# Tuning a nanobody against a ChrR-like cupin

The starting design is a 116-residue nanobody modelled against a ChrR-like cupin domain-containing protein from Pseudomonadota. None of these binders has been made or assayed, so every structure and outcome is computed.

Target sequence: MMTAIDRQHSGSHRIDTTLNDWQETGSPGFWMKPIFKDSQTGVSTALMKIDPGAYTPDHAHDQLEEIYVLDGDFYDAEHSYGPGHYCQRAIGAMHEAGSKGGCTMLLMYRR

Starting nanobody: QVQLQESGGGLVQPGGSLRLSCAASGDISDASSTGWYRQSPGKQRELVATIISSGIIYHVYSVKGRFTISRENAKNAWYLQMNSLKPEDTGVYYCHALYPFYVFSWGQGTQVTVSS

This is the structural model for those sequences.
């Protein structure tokens, strides 16, 4: 089981996420590996894996969401994103999300 | 995962009203959004209304002005007041809670039927 870095740690920290298993999110086809969480501010970072064909209907987040695609394809209603592409969603921005062929991404929530 | 249970569905005449309630088994203060979706036979589940933790509310156009969503974090509950109901509002209504990193919880659904 992978444990996320906590804000209270000092210095430099290293996690090798390749050594841990993907955790179920409870949403079919959406998996995560926690990297960092600040429980006081809600700022957090995780890797996310989306299985081929997985999809979630329109929703919104209460934090700034940042997505950087590492591998595969990721889409919403307006765009398709591949490796090296970045998506930022403002607080309250309605969006759907899915992947046709599967993908992995770095997912960050900011204040 | 919090577990969600809907209540308040039923049979009602056109023009009537219903109030749906969703009860969560745990704390919803950290839920990014809470909402209601509906599904008619043969169709995909669609958003009806959602309220994010900041209080911003979204409604699908067809229910704007007729439905009101509200959320009570202290009671781990949210509600959908449905007024001026129309036959096209018929369907199974699901409550939904979203947490960070695409963690979702769905209720089991409650039937709303609007007919004469």
């Amino acid at each position: 089981m992978m444990t996320a870095i906590d804000r209270q740690h000092s210095g430099s920290h290293r996690i090798d996420t390749t050594l841990n298993d993907w955790q179920e999110t409870g949403s079919p086809g959406f998996w995560m590996k926690p990297i960092f969480k600040d429980s006081q501010t809600g700022v957090s970072t995780a890797l996310m894996k989306i299985d081929p064909g997985a999809y979630t209907p329109d929703h919104a987040h209460d934090q700034l969401e940042e997505i950087y695609v590492l591998d595969g394809d990721f889409y919403d209603a307006e765009h398709s994103y591949g490796p090296g592409h970045y998506c930022q969603r403002a607080i309250g921005a309605m969006h759907e999300a899915g992947s046709k062929g599967g993908c992995t991404m770095l997912l960050m929530y900011r204040r | 995962q919090v577990q969600l249970q809907e209540s308040g569905g039923g049979l009602v005449q056109p023009g009537g009203s219903l109030r749906l309630s969703c009860a969560a088994s745990g704390d919803i203060s950290d839920a990014s959004s809470t909402g209601w979706y509906r599904q008619s036979p043969g169709k995909q589940r669609e958003l009806v209304a959602t309220i994010i933790s900041s209080g911003i509310i979204y409604h699908v156009y067809s229910v704007k002005g007729r439905f009101t969503i509200s959320r009570e974090n202290a009671k781990n509950a949210w509600y959908l007041q449905m007024n001026s109901l129309k036959p096209e509002d018929t369907g199974v209504y699901y409550c939904h809670a979203l947490y960070p990193f695409y963690v979702f919880s769905w209720g089991q659904g409650t039937q709303v039927t609007v007919s004469s």

Numbering runs sequentially along each chain, without an antibody scheme. The nanobody's CDR3 loop lays Phe101 and Tyr102 against a largely hydrophobic surface that includes the target's Phe30, Met32, Met48 and Tyr109. Its CDR1, CDR2 and framework Tyr37 meet the target's loop from Pro57 to Asp62, while CDR2 also covers the target's Met94.

Each mutant is built on, and compared with, the best design so far, called the working design. Mutations are always in the nanobody.

## 1. S32V/F101W

Q: Ser32 hydrogen-bonds to the target's Asp62, and Phe101 nestles among its Met32, Ala46, Leu107 and Tyr109. What do valine and tryptophan do in their places?

A: Predicted binding is weaker, and no reliable pose emerges. Valine lacks the hydroxyl and tryptophan may be too bulky, but either could be responsible.

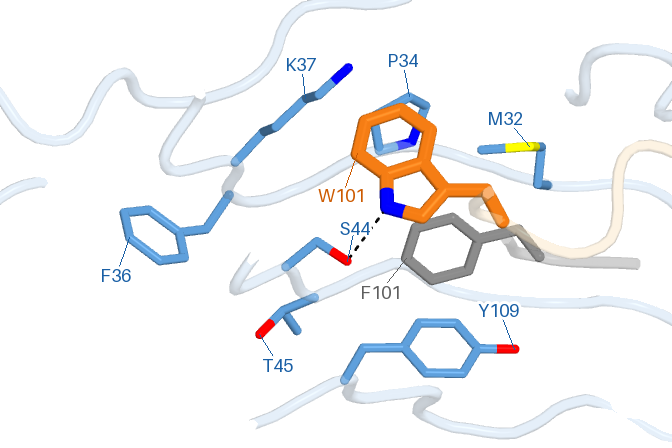
F101W near the target's Met32, Lys37 and Tyr109, with the old side chain gray, the new one orange and target residues blue. Here and below, any dashes link polar atoms that lie close in one sampled model; the discussion ignores those that don't recur across predictions.

## 2. Y102R/F104Y

Q: Tyr102 lies against the target's Phe30, Met48, His59 and His61, and Phe104 against its Ser27 and Thr56. How do arginine at 102 and tyrosine at 104 fare?

A: They underperform badly in silico, leaving the placement uncertain. Burying a charge among rings and methionine is a plausible cost, though F104Y may contribute.

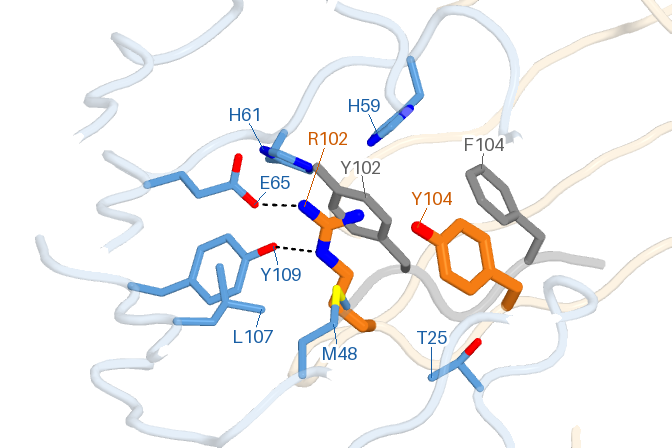
Y102R/F104Y with the target's Thr25, Met48, His59 and His61.

## 3. Y58F/F101L

Q: Tyr58 rests on the target's Met94, and Phe101 reaches its Leu107 and Tyr109. What if they become phenylalanine and leucine?

A: The mutant scores level with the working design, which stays. Phe58 still covers Met94, suggesting that the ring makes this contact. Leu101 shifts to the target's Pro34, Lys37 and Ser44, perhaps trading one patch for a comparable one.

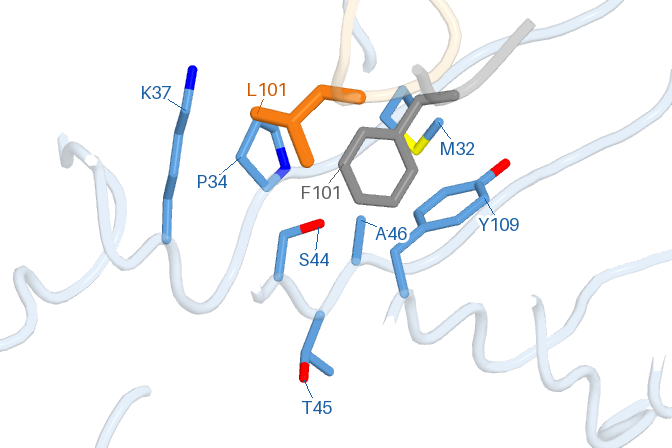
F101L beside the target's Pro34, Lys37 and Ser44.

## 4. Y102F/F104H

Q: Tyr102 and Phe104 both hydrogen-bond through their backbones to the target's Ser27. How do phenylalanine at 102 and histidine at 104 compare?

A: Predicted binding hardly moves, so neither is kept. Phe102 meets the target's Thr25, Met32, Met48 and Tyr109, and His104 pairs backbones with its Thr25. These gains may just offset the lost Ser27 bonds.

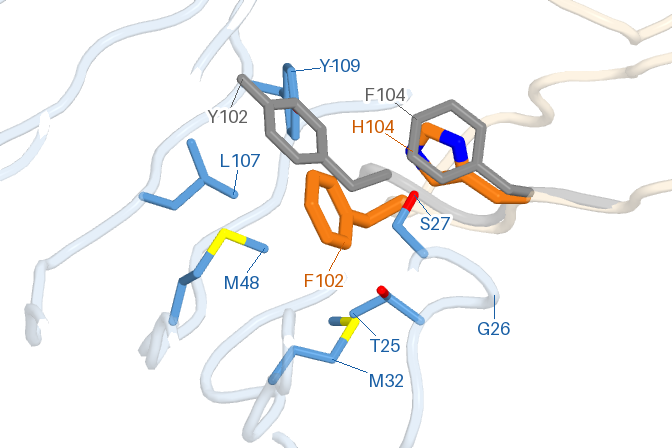
Y102F/F104H near the target's Thr25, Gly26 and Met48, with the old binder laid onto the new pose.

## 5. P100K/F101Y

Q: Pro100 and Phe101 both touch the target's Tyr109. What happens with lysine at 100 and tyrosine at 101?

A: It is a tie in silico, and the working design stands. Lys100 forms a salt bridge with the target's Asp62, but Tyr101 touches only its Lys37. The charge pair may merely make up for lost hydrophobic contact.

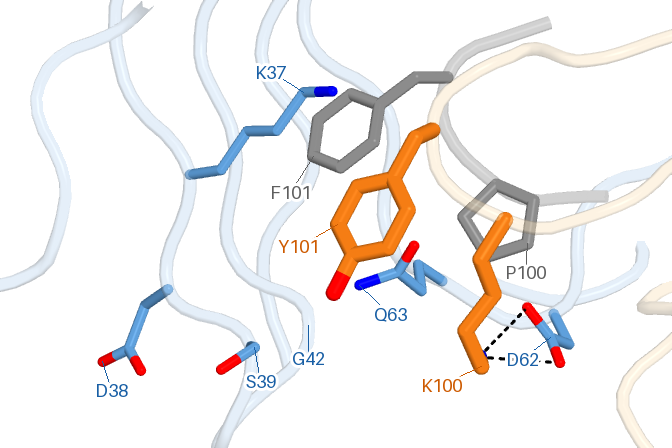
P100K/F101Y near the target's Lys37 and Asp62, with the old binder laid onto the new pose.

## 6. L98T/Y102Q

Q: Leu98 leans on the target's His59, and Tyr102 fills the space by its Phe30 and Met48. What about threonine at 98 and glutamine at 102?

A: The pair is expected to hurt, and the model finds no dependable pose. Both mutations swap hydrophobic bulk for smaller polar groups, which may leave this surface poorly covered.

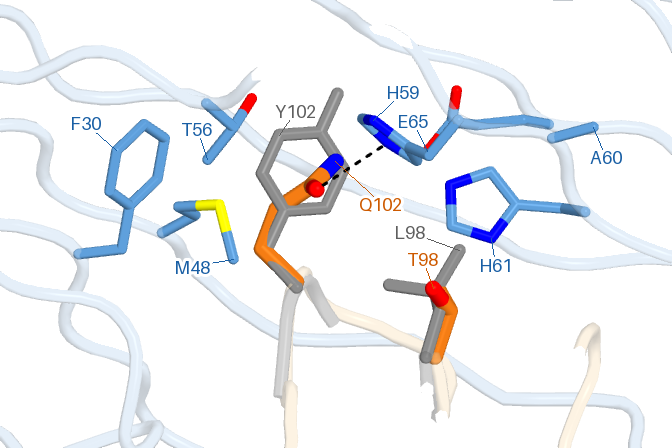
L98T/Y102Q with the target's Phe30, Met48, His59 and His61.

## 7. S33F/Y102E

Q: Ser33 hydrogen-bonds to the backbone of the target's Ala60, while Tyr102 contacts its Met48 and His61. How do phenylalanine at 33 and glutamate at 102 do?

A: This mutant scores far below the working design, with its pose unresolved. Position 102 may dislike either charge, although replacing a small hydrogen-bonding serine with a ring could also cost.

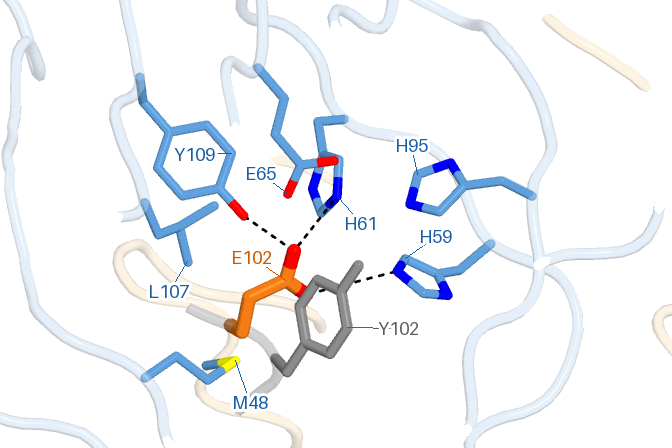
Y102E among the target's Met48, His59 and His61.

## 8. S32Q

Q: Ser32 hydrogen-bonds to the target's Asp62. What does the longer glutamine change?

A: Predicted binding is about the same, so serine stays. Gln32 lies along the target's His61 and Asp62 and bonds to its His61 and Gln63, apparently an even exchange.

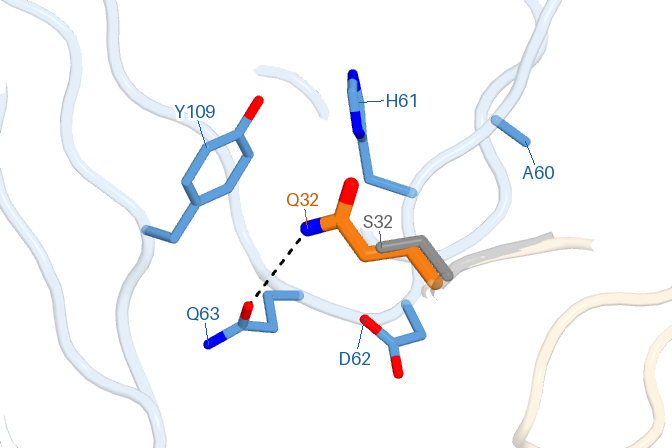
S32Q beside the target's His61, Asp62 and Gln63.

## 9. L98F/F101L

Q: Leu98 touches the target's His59, and Phe101 its Met32 and Tyr109. What if the two swap side chains?

A: The swap underperforms in silico and yields no trustworthy pose. F101L was tolerated alongside Y58F, so suspicion falls on a crowded ring at 98, though that mutation is not isolated.

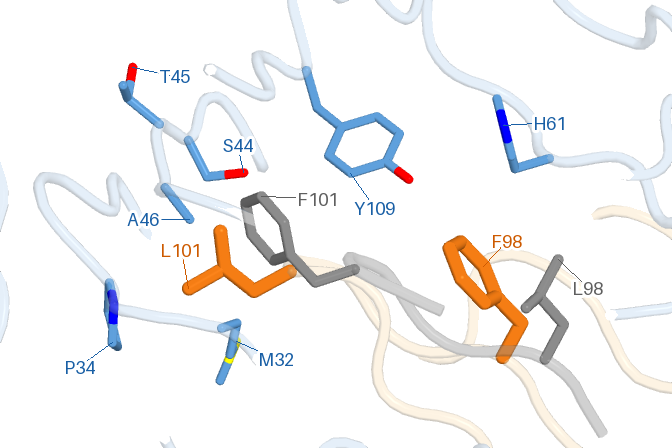
L98F/F101L with the target's Met32, His61 and Tyr109.

## 10. F101M/Y102F

Q: Phe101 and Tyr102 together span the target's Phe30, Met32, Met48 and Tyr109. How do methionine at 101 and phenylalanine at 102 fare?

A: Predicted binding is stronger, and this becomes the working design. Met101 settles among the target's Met32, Pro34, Lys37 and Ser44, while Phe102 meets its Thr25, Phe30, Met48 and His61. The nanobody's Phe104 also gains a backbone bond to Thr25. A flexible chain beside a nonpolar ring may seat the loop better, but the pair shares the credit.

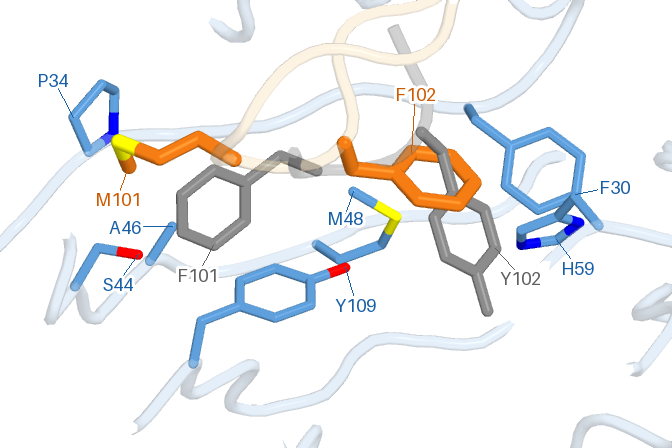
F101M/Y102F against the target's Phe30, Pro34, Ser44 and Met48.

## 11. I52T/Y58K

Q: Ile52 touches the target's Ala60 and Asp62, while Tyr58 covers its Met94 and bonds to its Gly92 backbone. What do threonine at 52 and lysine at 58 do?

A: They are expected to hurt considerably, and no pose is convincing. CDR2 gives up two hydrophobic side chains at once, and either loss might explain it.

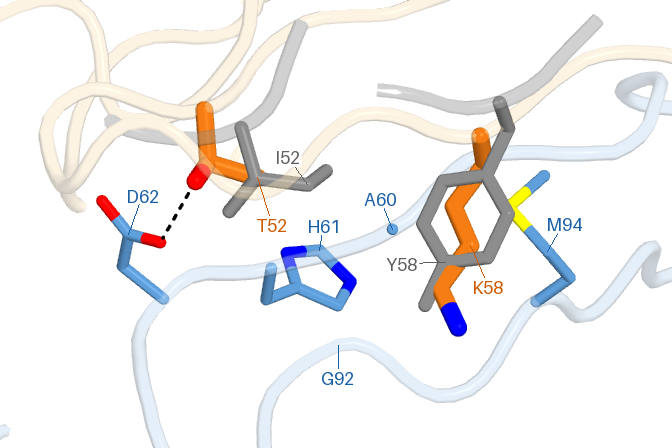
I52T/Y58K near the target's Ala60, Gly92 and Met94.

## 12. F104Q

Q: Phe104 pairs backbones with the target's Thr25 and rests against its Gly26, Ser27 and His59. What if it becomes glutamine?

A: Gln104 outperforms phenylalanine in silico and joins the working design. Only the backbone bond remains, while the nanobody's Phe102 gains contact with the target's Thr56. The ring may have suited this polar edge poorly, or hindered its neighbor.

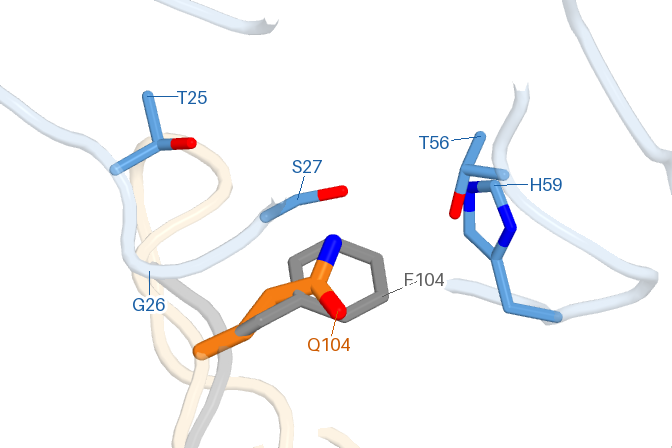
F104Q by the target's Thr25, Gly26 and Ser27.

## 13. F102L

Q: Phe102 sits among the target's Thr25, Phe30, Met48, Thr56, His59 and His61. How does leucine compare?

A: It scores below the working design. Leu102 keeps Met48 and His61 but drifts toward the target's Met32, Leu107 and Tyr109, leaving Phe30 and His59. This single mutation suggests that the site favors a flat ring over hydrophobicity alone.

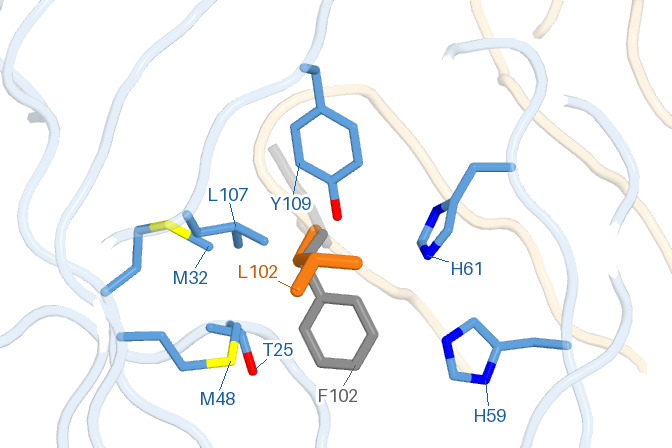
F102L among the target's Met48, His61, Leu107 and Tyr109.

## 14. S32Q/I52L

Q: Ser32 bonds to the target's Asp62, and Ile52 now only grazes its Ala60 and Gly92. What happens with glutamine at 32 and leucine at 52?

A: The pair is expected to help, and both enter the working design. Gln32 again bonds to the target's His61 and Gln63, and Leu52 sits against Ala60. S32Q alone was neutral earlier, hinting that leucine's fit matters, but the background has changed and I52L is not tested alone.

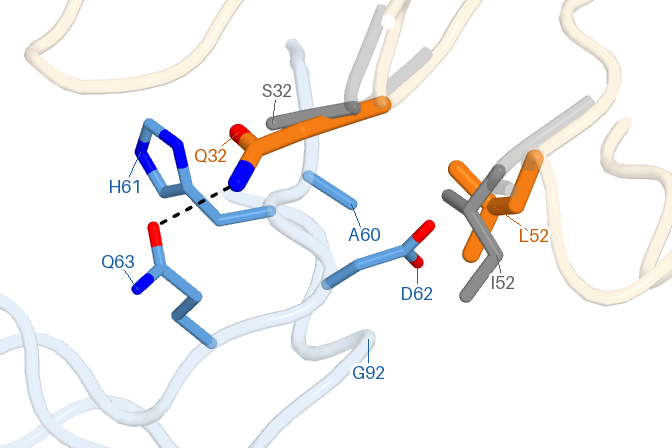
S32Q/I52L along the target's Ala60, His61, Asp62 and Gln63.

## 15. M101F

Q: Met101 contacts the target's Met32, Pro34, Lys37 and Ser44. What does restoring phenylalanine do?

A: Predicted binding is weaker, so methionine stays. Phe101 keeps those partners and adds the target's Ala46, and CDR2 gains backbone bonds to its Asp62. The contacts do not explain the drop, though methionine may simply fit with less strain.

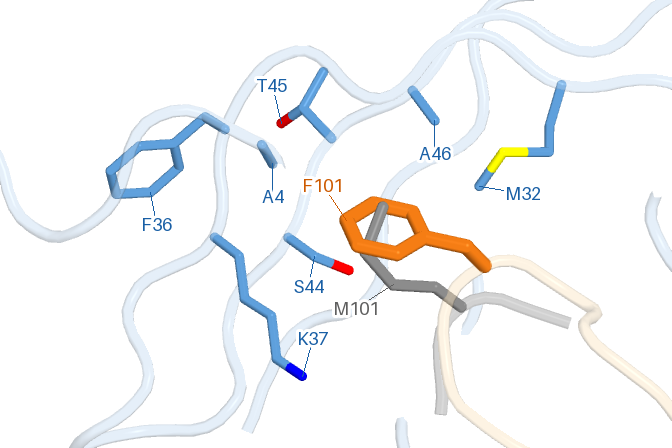
M101F near the target's Met32, Lys37, Ser44 and Ala46.

## 16. P100Q/Q104F

Q: Pro100 only brushes the target's Gln63, and Gln104 pairs backbones with its Thr25. How do glutamine at 100 and phenylalanine at 104 fare?

A: The mutant underperforms in silico. Gln100 makes only glancing contact, Phe104 returns to the target's Gly26, Ser27 and His59, and the nanobody's Gln32 loses its bond to His61. This fits the earlier preference for glutamine at 104, though P100Q may share the blame.

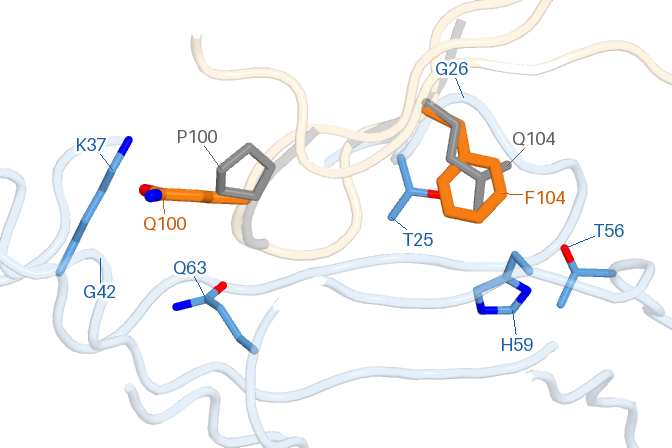
P100Q/Q104F with the target's Thr25, Gly26, His59 and Gln63.

## 17. P100Q/M101F

Q: Pro100 skims the target's Gln63, while Met101 lies by its Met32 and Pro34. What about glutamine at 100 with phenylalanine at 101?

A: This scores below the working design. Gln100 bonds to the backbone of the target's Gly42, and Phe101 again adds its Ala46. M101F was unfavorable alone, and the new bond apparently cannot compensate.

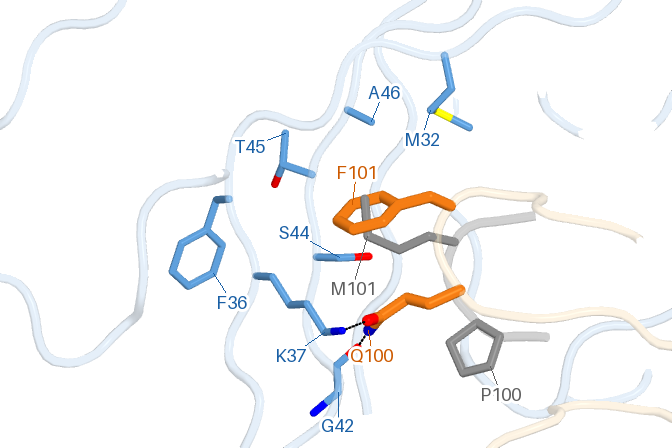
P100Q/M101F near the target's Met32, Gly42 and Ala46.

## 18. P100Q/V103R

Q: Pro100 and Val103 scarcely reach the target's Gln63 and Thr25, respectively. What do glutamine at 100 and arginine at 103 change?

A: They are expected to make little difference, and neither is kept. Arg103 bonds to the target's Gln23, while Gln100 stays at the margin. A hydrogen bond at the rim probably gains little over bonding to water.

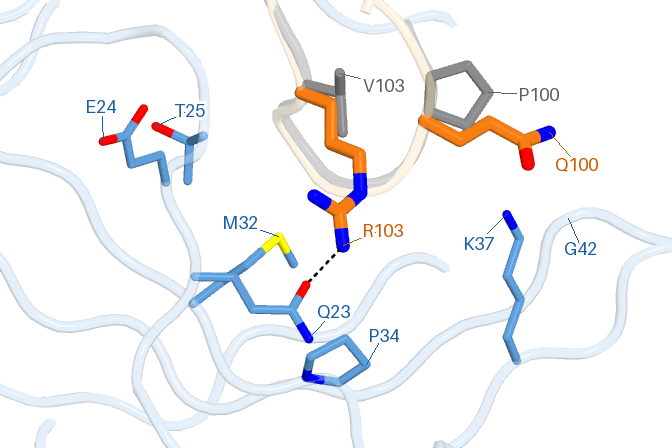
P100Q/V103R near the target's Gln23, Thr25 and Gly42.

## 19. L52G

Q: Leu52 rests on the target's Ala60. What if glycine takes its place?

A: Predicted binding is much weaker. Gly52 holds no stable contact with the target. Removing the side chain probably uncovers Ala60 and may loosen CDR2 as well.

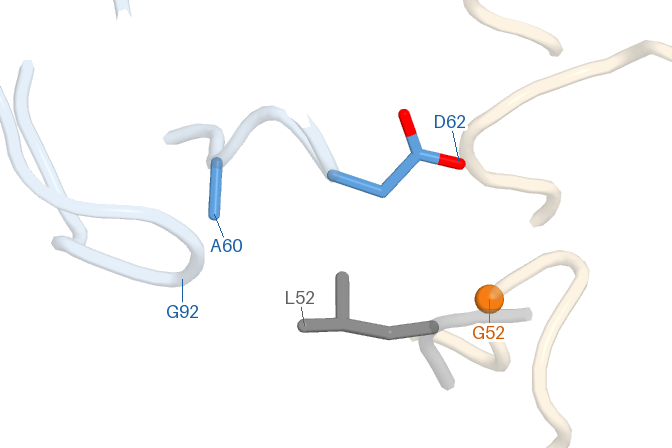
L52G beside the target's Ala60, Asp62 and Gly92.

## What this target wants

The best design is mutant 14, which carries S32Q/I52L/F101M/Y102F/F104Q. It scores far above the start, and its predicted interface is moderately confident.

Final nanobody: QVQLQESGGGLVQPGGSLRLSCAASGDISDAQSTGWYRQSPGKQRELVATILSSGIIYHVYSVKGRFTISRENAKNAWYLQMNSLKPEDTGVYYCHALYPMFVQSWGQGTQVTVSS

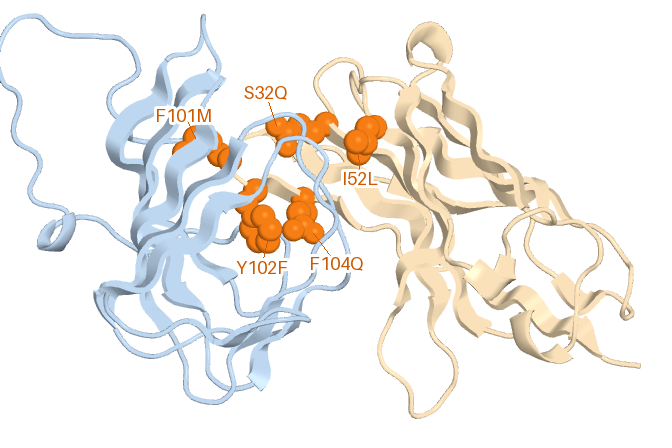
The final complex, with the target pale blue, the nanobody pale orange and side chains that differ from the start as orange spheres.

In CDR3, the predictions favor an aromatic ring at 102 against the target's Phe30, Met48, His59 and His61, and flexible methionine at 101 by its Met32, Pro34 and Lys37. At 104, where the backbone bonds to the target's Thr25, they prefer glutamine to phenylalanine. Leucine is the safest choice seen at 98.

Along the target's loop from Ala60 to Gln63, they favor leucine at nanobody position 52, with a hydrogen-bonding side chain such as glutamine at 32. The nanobody's Ser53 holds the target's Asp62, and a ring at 58 covers its Met94. Framework Tyr37, never varied, meets the target's Pro57 and Asp58.

The predictions argue against glycine at 52, leucine at 102, and phenylalanine at 101 in the final setting. Charged or polar replacements for the ring at 102, and lysine at 58, also look unfavorable, though they appear only in double mutants. Extra polar contacts from 100 or 103 bring no predicted gain in the combinations tried.